# Reading an antibody's grip on an HxlR-family regulator

Target, an HxlR family transcriptional regulator from Actinomycetes: MSNFDVFLSDCPARTTLGLIGNTWVAVVLVALGEQPRRYTALQARIGGISKKMLTQTLRDLERHGLVARPADHRYHLTELGRSLLDPIGALVRWAEEHTDELLDAQSVAR

Starting antibody, heavy-chain (HC) and light-chain (LC) variable domains: VH: EVQLVQSGGGLVKPGGSLRLSCAASGIFFSKSAMSWVRQAPGKGLEWVSVIDSDDNTEYADSVKGRFTISRDNSKNTLYLQMNSLRAEDTAVYYCARLKPPILPDRVFGYWGQGTLVTVSS VL: DIQMTQSPSSLSASVGDRVTITCRASQSVDGALNWYQQKPGKAPKLLIYAVYLLESGVPSRFSGSGSETEFTLTISSLHPDDFATYYCQQGNPSSPITFGQGTKVEIK

In silico complex, binder last:
Amino acid sequence: MSNFDVFLSDCPARTTLGLIGNTWVAVVLVALGEQPRRYTALQARIGGISKKMLTQTLRDLERHGLVARPADHRYHLTELGRSLLDPIGALVRWAEEHTDELLDAQSVAR
Amino acid sequence: EVQLVQSGGGLVKPGGSLRLSCAASGIFFSKSAMSWVRQAPGKGLEWVSVIDSDDNTEYADSVKGRFTISRDNSKNTLYLQMNSLRAEDTAVYYCARLKPPILPDRVFGYWGQGTLVTVSS
Amino acid sequence: DIQMTQSPSSLSASVGDRVTITCRASQSVDGALNWYQQKPGKAPKLLIYAVYLLESGVPSRFSGSGSETEFTLTISSLHPDDFATYYCQQGNPSSPITFGQGTKVEIK
């Protein structure tokens, strides 16, 4: 049987990693981690995201059960979405901490 | 290793002037937002001024018109020019570097050692 | 301007105690809420930003929570190194930066 090969090509863990590798996914998750937000408030909090991109990002997050929007029009993290904040926070912290080193590496090429 | 080394403090009479300096190393200074925060003896922290990487500036109401924040990217140095000093300006002055966080917030990531300014007759 | 009010102004606690410090904003800070620790004669040190994100090197016994106008810094089990003054600070870019008045945590 080659069921194991099919699982490797469709592995849900790889699909999840592909999702969270999107910059806007991480930014939306962190912003909703602060508090639930209506669409326009979320766009304003993030800054620099187009309506098209925000809508697609929220749709993807809802499809994966990470974000929900009850009748009050506020997006919020599900329990599953909130559990993702720890690993996302570690990546965000690394990126923010090493910005100067990354910029220095780029400038050495001058 | 990030270092913010401050200088230029001291004793000055009311109405006088003083310039504080903050020499930075271990940061990409020209892309950094920088700030001054002060603390009167035995009191809490009070924000004074901020300058972003495009040299846009903002000041607390208590110092507007008297203090000027500036920077020299060729020397990796931040300045605070303080004019028309008053007794209530007596404080330890800290320079600080803002983090570049993933959300557009102002967060003080690194701080200098502080320098005392005493305004007394 | 957004006024930041901390409570309590001071507290006494023993090593191992759970400590909770509250910060209230006069209006929403839109998630731009940070916490600092300061020891006598030293510069402040960033602990937490964006309400709940721990700065690198900060022990996991520190945590932040809250939303809109009410925020909490929690030390789950107080260590000798945690006796200090703690400040909250709002950093919303549409408002002047403001700090809380501080909370001093002392040895009981």

## The site

Residues are numbered sequentially along each chain. A name with HC or LC in front belongs to the antibody; a bare name belongs to the target. Both the complexes and the binding outcomes here are computed predictions, not measurements.

The target offers a mixed surface, mostly helical. Small and greasy residues such as V27, V30, A31 and V92 sit among acids (E34, E96, E97, D100) and arginines (R37, R45, R93). The starting HC reaches D100 with HC R97 and R45 with HC D105, while the LC lies over V30, E34 and R93. Each round changes two residues of the best design so far, the parent. What would you predict each time?

## LC loops 1 and 2, over R37 and V30

Q: In terms of binding, is the LC D30T + LC G31H variant an improvement or a regression over the parent?

A: A regression, and a large one by prediction; the parent stays. Both residues sit in CDR-L1. In the parent, LC D30 forms a salt bridge with R37 and a backbone hydrogen bond to R45, while LC G31 only grazes its surroundings. The variant settles into no reliable pose, so its new contacts can't be read. Threonine has no charge to offer R37, which probably hurts, but the histidine may share the blame.

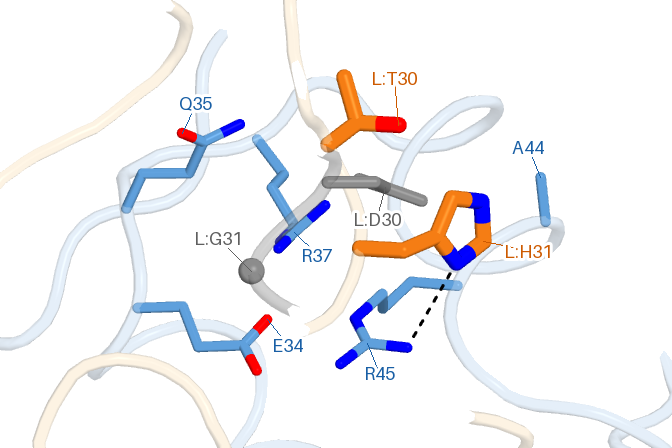
LC D30T and LC G31H near target E34, Q35, R37, A44 and R45, with old side chains gray, new ones orange and target residues blue. Here and below, any dashes link polar atoms that lie close in one sampled model; some don't hold up in repeat predictions, and the text doesn't count them.

Q: Assess whether the LC Y52W + LC E55Q variant is likely to gain or lose affinity for the target.

A: Likely to gain affinity, so this variant becomes the parent. Both mutations are in CDR-L2. LC Y52 hydrogen-bonds to the backbone of V30 and packs against G33, E34 and L85. LC W52 keeps all of that and adds packing on V30 and G89, plausibly because tryptophan is the larger aromatic. LC Q55 touches R93 as lightly as the glutamate did. Elsewhere, LC E68 gains a salt bridge with R74 and LC A50 packs on E34.

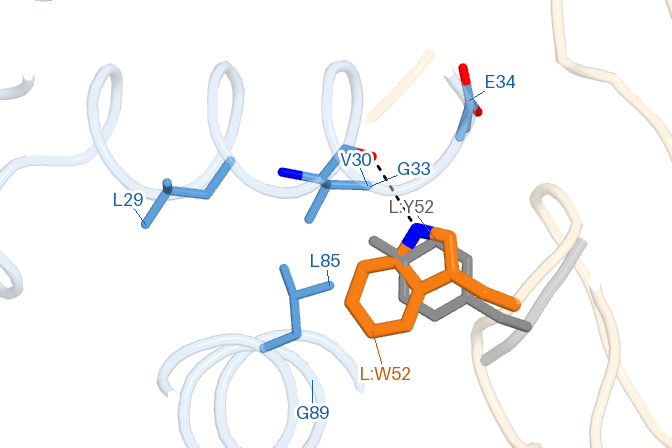
LC Y52W beside target L29, V30, G33, E34, L85 and G89.

## HC loop 3 and its LC neighbors

Q: HC D105W + LC G31E: keep or toss, binding-wise?

A: Toss; predicted binding worsens by a wide margin, and the parent stays. HC D105, in CDR-H3, holds a salt bridge with R45 in the parent. LC G31, in CDR-L1, makes only faint contact with E34, Q35, R37 and R45. The modelled variant has no dependable placement. Tryptophan can't replace aspartate's charge opposite R45, a likely part of the problem, though the round doesn't separate it from LC G31E.

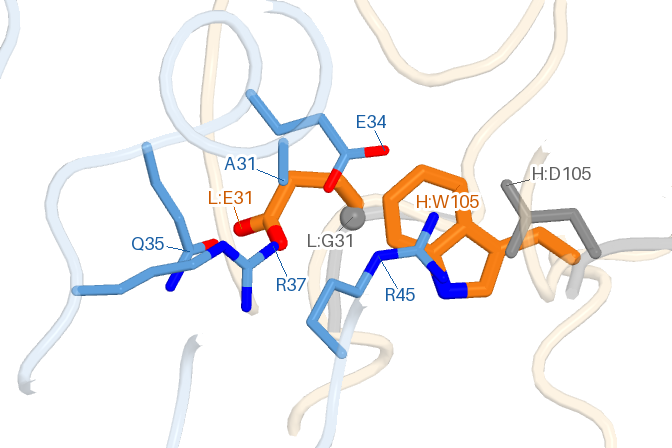
HC D105W and LC G31E laid onto the earlier design's pose, with target A31, E34, Q35, R37 and R45.

Q: Is binding to the target worse or better with HC L103Y + LC S56A?

A: Worse, and far worse by prediction; the parent stays. HC L103, in CDR-H3, packs on V30, A31, R45 and I46. LC S56, in CDR-L2, packs on R93 and hydrogen-bonds to E97. With both changed, the complex can't be placed with confidence. Alanine lacks the hydroxyl for a side-chain hydrogen bond, which may contribute, but tyrosine's part remains open.

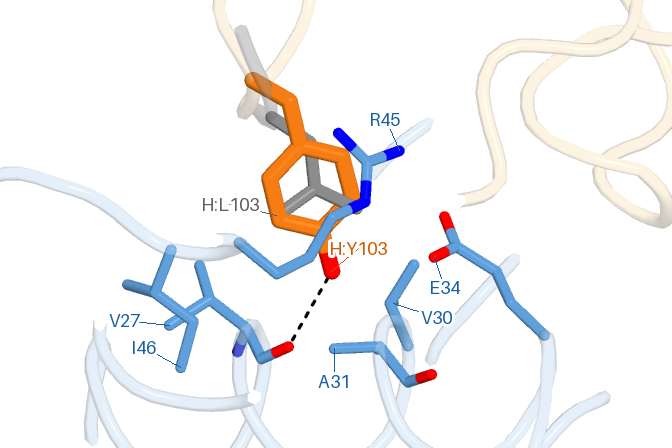
HC L103Y among target V27, V30, A31, E34, R45 and I46.

Q: Does LC L53P + LC L54I make this binder a weaker binder of the target?

A: Yes, weaker, according to the prediction, and the parent stays. These are neighbors in CDR-L2. LC L53 lightly touches V30, G89 and V92, and LC P53 keeps no lasting contact. LC L54 gives a backbone hydrogen bond to R93, while LC I54 merely brushes it. Packing by HC L103 on A31 and LC A50 on E34 also disappears. Since isoleucine is as greasy as leucine, the lost contacts look more telling than any change in polarity.

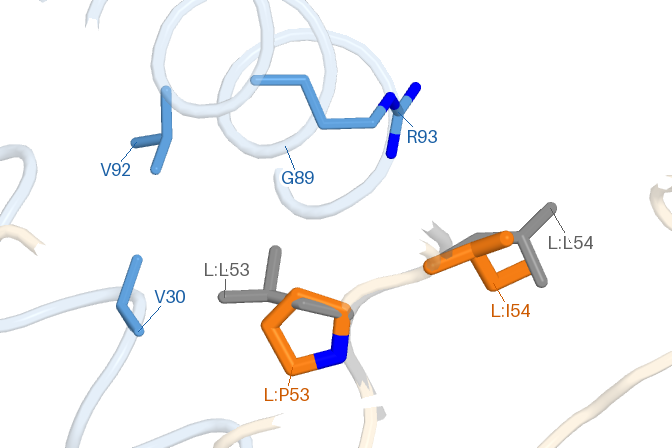
LC L53P and LC L54I near target V30, G89, V92 and R93.

Q: In terms of binding, is the HC L103Y + LC S56R variant an improvement or a regression over the parent?

A: A regression, again a large predicted one, so the parent stays. The starting contacts are familiar: HC L103 packs among V30, A31, R45 and I46, and LC S56 engages R93 and E97. Once more the variant yields no trustworthy pose. Arginine could in principle pair with E97, yet it also brings positive charge toward R93. HC L103Y now appears in two failing pairs, which raises suspicion without proving its guilt.

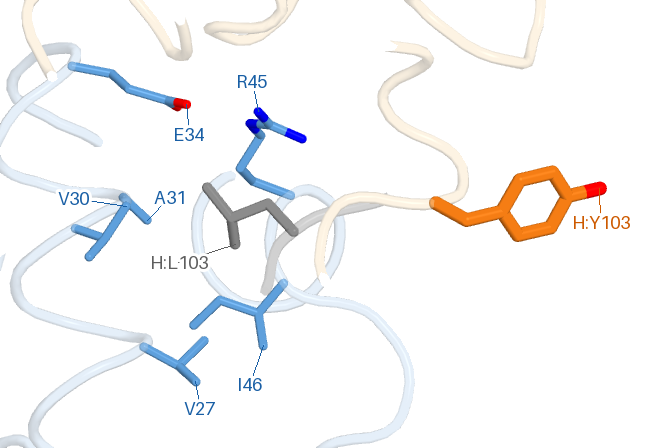
HC L103Y laid onto the earlier design's pose, with target V27, V30, A31, E34, R45 and I46.

Q: Assess whether the HC L103Q + LC L54Y variant is likely to gain or lose affinity for the target.

A: Likely to lose affinity; the parent stays. This time the contacts are readable. HC Q103 hydrogen-bonds to E34 and R45 and packs on R45, but gives up V30, A31 and I46. LC Y54 trades the backbone hydrogen bond for hydrogen bonding and packing on R93, and HC I102 gains packing on E96. The likely cost is greasy packing exchanged for polar contact at HC 103, although the pair is tested only together.

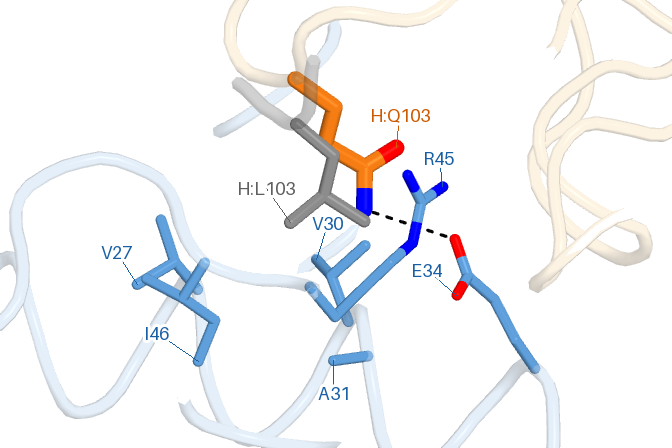
HC L103Q among target V27, V30, A31, E34, R45 and I46.

Q: LC G31Y + LC S56N: keep or toss, binding-wise?

A: Toss; binding is predicted to worsen greatly, and the parent stays. LC G31 has only slight contact with E34, Q35, R37 and R45, whereas LC S56 packs on R93 and hydrogen-bonds to E97. The new arrangement is too uncertain to interpret. A bulky tyrosine may not fit where glycine has no side chain at all. Asparagine can still hydrogen-bond, so lost polarity alone doesn't account for the result.

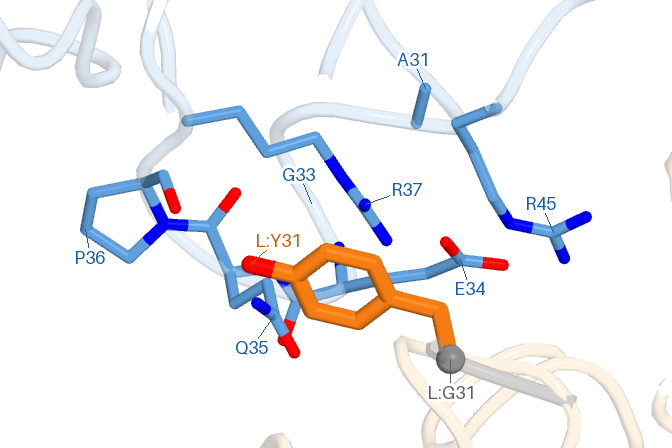
LC G31Y laid onto the earlier design's pose, with target A31, G33, E34, Q35, P36, R37 and R45.

Q: Is binding to the target worse or better with HC L103W + LC D30Y?

A: Worse, by a large predicted margin; the parent stays. The mutations remove HC L103 from V30, A31, R45 and I46, and LC D30 from its salt bridge with R37 and backbone hydrogen bond to R45. No confident replacement contacts emerge. Tyrosine is uncharged and can't restore the salt bridge, a probable loss, while tryptophan's own effect can't be singled out.

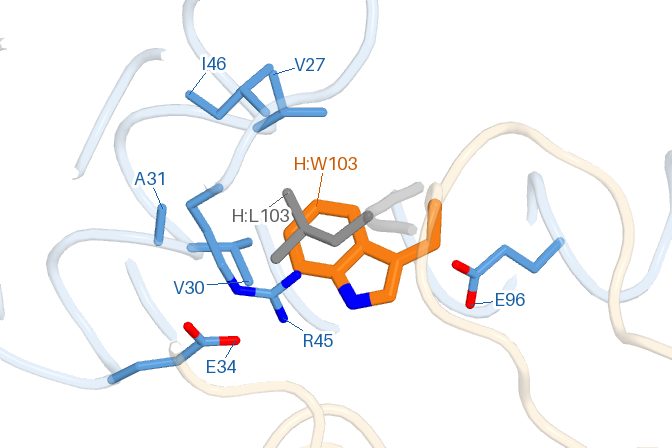
HC L103W with target V27, V30, A31, E34, R45, I46 and E96.

## LC loop 2, between E34, R93 and E96

Q: Does LC A50Y + LC L54D make this binder a weaker binder of the target?

A: No, a stronger one by prediction, and this variant becomes the parent. Both positions are in CDR-L2. LC A50 packs only on E34; LC Y50 packs on V30 and E34 and hydrogen-bonds to E96. LC D54 keeps the backbone hydrogen bond to R93 and adds a salt bridge. LC L53 also packs on V92. Added aromatic surface and a charge matched to R93 both fit the gain, but their shares are unknown.

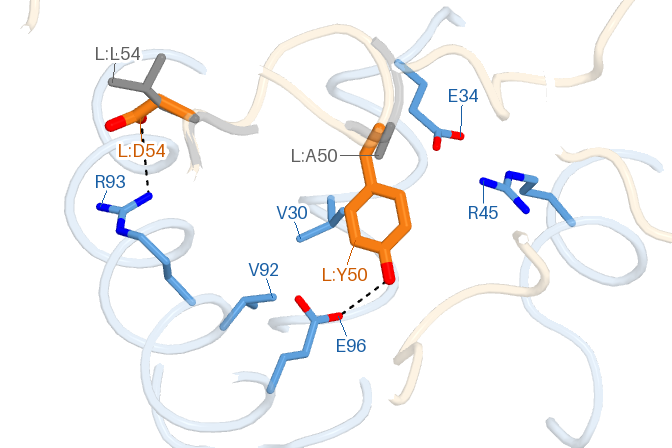
LC A50Y and LC L54D near target V30, E34, R45, V92, R93 and E96.

Q: In terms of binding, is the HC K99N + LC Y50A variant an improvement or a regression over the parent?

A: A regression, the model predicts, so the parent stays. HC K99, in CDR-H3, packs on E96, and HC N99 finds no stable partner. LC A50 is left with a faint touch on E34, losing V30 and E96. HC P104 also stops packing on R45 and I46, and LC L53 on V92. Alanine's small side chain can't cover what tyrosine covers, a reasonable partial explanation alongside the change at HC 99.

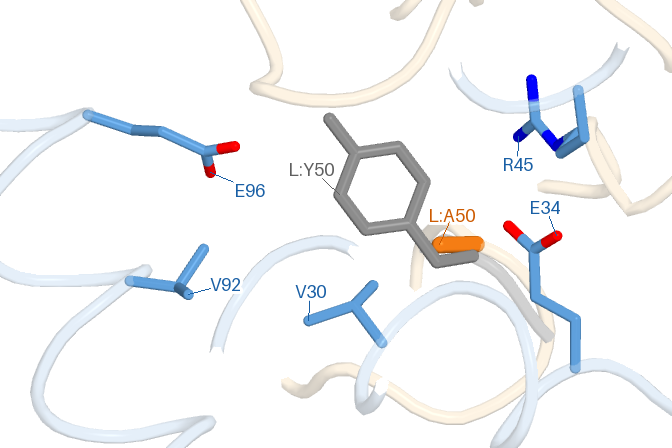
LC Y50A with target V30, E34, R45, V92 and E96.

Q: Assess whether the HC P101S + LC Y50F variant is likely to gain or lose affinity for the target.

A: Likely to lose affinity, and a great deal of it; the parent stays. HC P101, in CDR-H3, has little contact beyond a brush with E96. LC Y50 packs on V30 and E34 and hydrogen-bonds to E96. The variant's pose is unreliable. Phenylalanine keeps the ring but not the hydroxyl, so the lost hydrogen bond may matter; HC P101S remains a possible contributor.

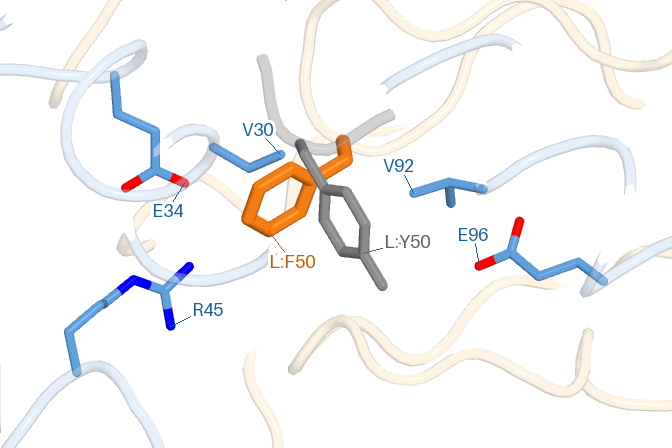
LC Y50F with target V30, E34, R45, V92 and E96.

## HC loop 3, around R45

Q: HC P104H + LC G31T: keep or toss, binding-wise?

A: Toss; predicted binding is far worse, and the parent stays. HC P104, in CDR-H3, makes a backbone hydrogen bond to R45 and packs on R45 and I46. LC G31 contributes little direct contact. The model can't place the variant firmly. Histidine is more polar than proline and may suit the packing beside I46 less well, but LC G31T clouds the reading.

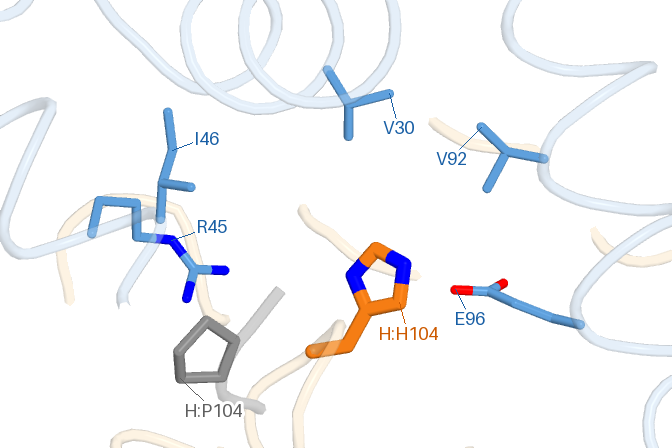
HC P104H laid onto the earlier design's pose, with target V30, R45, I46, V92 and E96.

Q: Is binding to the target worse or better with HC P104T + HC D105S?

A: Worse, with a large predicted drop; the parent stays. The mutated residues are adjacent in CDR-H3. HC P104 holds R45 and I46 as before, while HC D105 now just skims R45. What replaces them is unclear, because the pose is not dependable. Threonine is more polar than proline, a possible handicap against I46, but the contacts don't settle which mutation costs more.

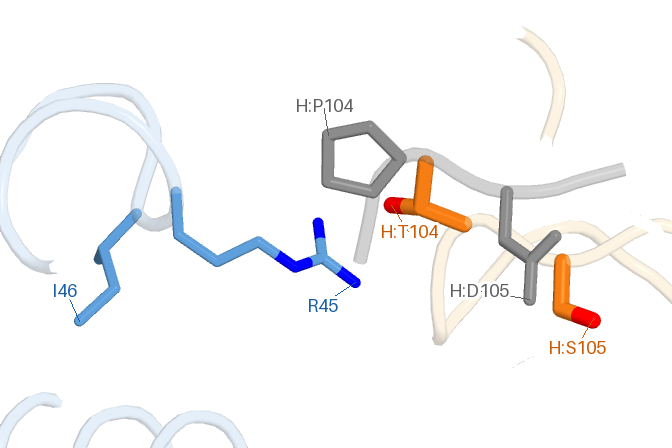
HC P104T and HC D105S near target R45 and I46.

Q: Does LC Y49W + LC D54N make this binder a weaker binder of the target?

A: Yes, much weaker by prediction, and the parent stays. LC Y49 is a framework residue that hydrogen-bonds to E96 and packs on it. LC D54, in CDR-L2, pairs with R93 through a salt bridge and a backbone hydrogen bond. The variant has no secure pose. Neutral asparagine can't form that salt bridge, a likely cost, though LC Y49W may add its own.

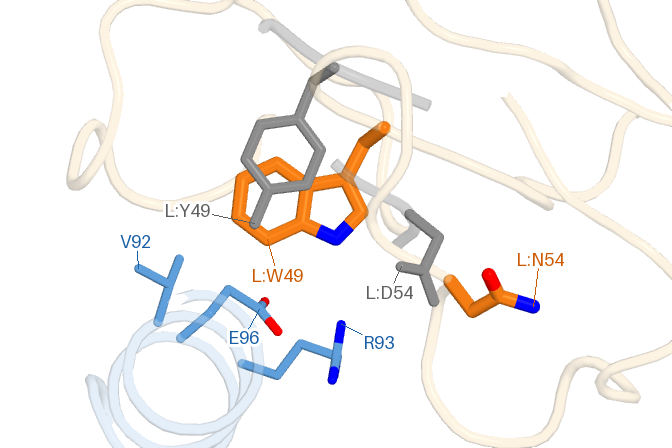
LC Y49W and LC D54N near target V92, R93 and E96.

Q: In terms of binding, is the HC P104F + HC Y110V variant an improvement or a regression over the parent?

A: A regression, and a large predicted one; the parent stays. Both residues belong to CDR-H3. HC F104 leaves R45 and I46 to pack on V30, V92 and E96, and HC L103 picks up a backbone hydrogen bond to R45. HC Y110 loses its slight touch on E97. Farther off, HC I27 and HC F28 lose contacts with D100, and HC K31 with L103. Phenylalanine's bulk may force this rearrangement; the local packing gain evidently doesn't pay for it.

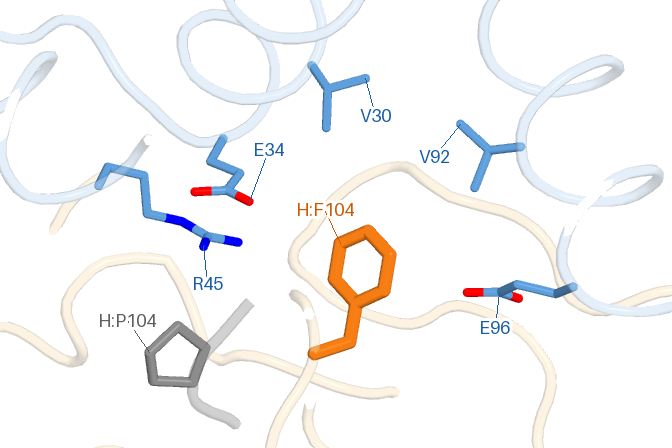
HC P104F, with the old binder laid onto the new pose, near target V30, E34, R45, V92 and E96.

## The D100 end of the site

Q: Assess whether the HC P100R + LC Y49M variant is likely to gain or lose affinity for the target.

A: Likely to gain affinity, by a large margin, and it becomes the parent. HC P100, in CDR-H3, packs only on T99. HC R100 hydrogen-bonds to T99, packs on T99 and L103, and forms a salt bridge with D100. LC M49, in the framework, barely meets E96, but LC Y50 now packs there. HC I27, HC K31 and HC K99 each lose packing. The new positive charge facing D100 is the plausible driver, though LC Y49M is not tested apart.

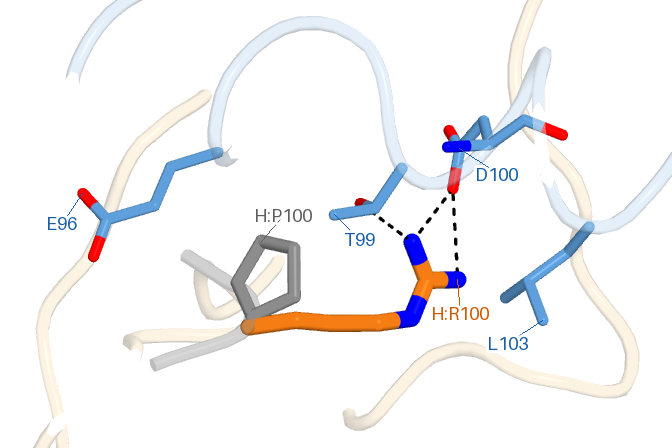
HC P100R near target E96, T99, D100 and L103.

Q: HC F28H + HC D105Q: keep or toss, binding-wise?

A: Either. Predicted binding is about the same, so the parent stays. HC F28, in CDR-H1, gives a backbone hydrogen bond to D100 and packs on D100, L103 and D104. HC H28 keeps the D100 contacts and hydrogen-bonds to D104, but loses L103. HC Q105, in CDR-H3, grazes R45, where the aspartate had no steady contact. Small gains by LC D30 and LC W52 accompany lost HC R100 packing on L103. Polar gains and packing losses may roughly cancel.

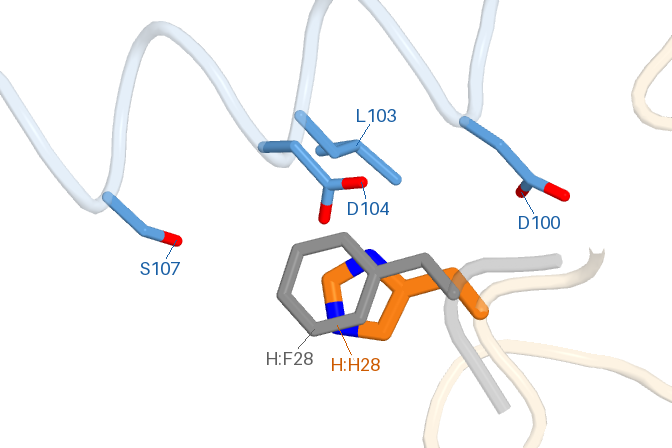
HC F28H near target D100, L103, D104 and S107.

## The finished design

The overall best is the parent from the HC P100R + LC Y49M round, carrying those mutations plus LC Y52W, LC E55Q, LC A50Y and LC L54D. It is predicted to bind far better than the starting antibody.

Final antibody: VH: EVQLVQSGGGLVKPGGSLRLSCAASGIFFSKSAMSWVRQAPGKGLEWVSVIDSDDNTEYADSVKGRFTISRDNSKNTLYLQMNSLRAEDTAVYYCARLKRPILPDRVFGYWGQGTLVTVSS VL: DIQMTQSPSSLSASVGDRVTITCRASQSVDGALNWYQQKPGKAPKLLIMYVWLDQSGVPSRFSGSGSETEFTLTISSLHPDDFATYYCQQGNPSSPITFGQGTKVEIK

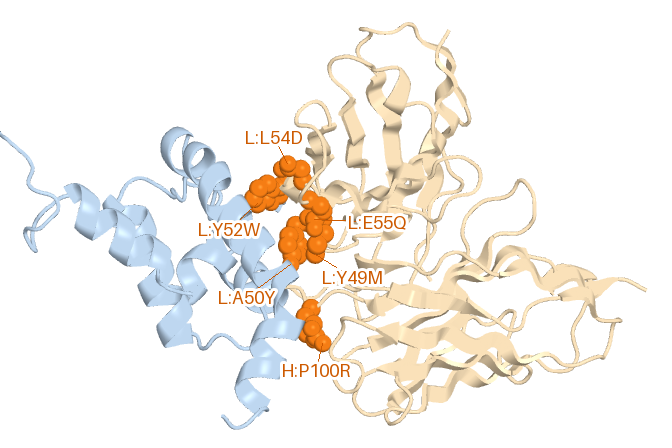
The whole final complex, target pale blue and binder pale orange, with the side chains that differ from the start as orange spheres.

## What this target wants from a binder

The predictions favor charge matched to charge at the edges. HC R97 and HC R100 face D100, LC D54 faces R93, and LC D30 faces R37. Neutral replacements at LC 30 and LC 54 all fare worse, though always alongside a second mutation.

Between those charges, they favor snug, largely greasy cover. HC 103 wants leucine over V30, A31, R45 and I46; tyrosine, tryptophan and glutamine all come in losing pairs. HC 104 seems best left as proline. LC 52 suits a broad aromatic that can also hydrogen-bond to the backbone of V30, and LC 50 suits tyrosine, whose ring and hydroxyl both find partners.

Some positions ask for restraint. LC G31 makes little contact, yet every larger residue tried there sits in a losing pair. LC S56 is best kept small and hydroxylated beside E97. HC 28 and HC 105 look more forgiving, since histidine and glutamine together change little, but tryptophan or serine at HC 105 appears only in losing pairs.

What to avoid, then, is dropping a charge that has a partner, putting polar groups into the HC 103 pocket, or crowding LC G31. Because mutations came in pairs, treat each lesson as a strong hint, not an isolated proof.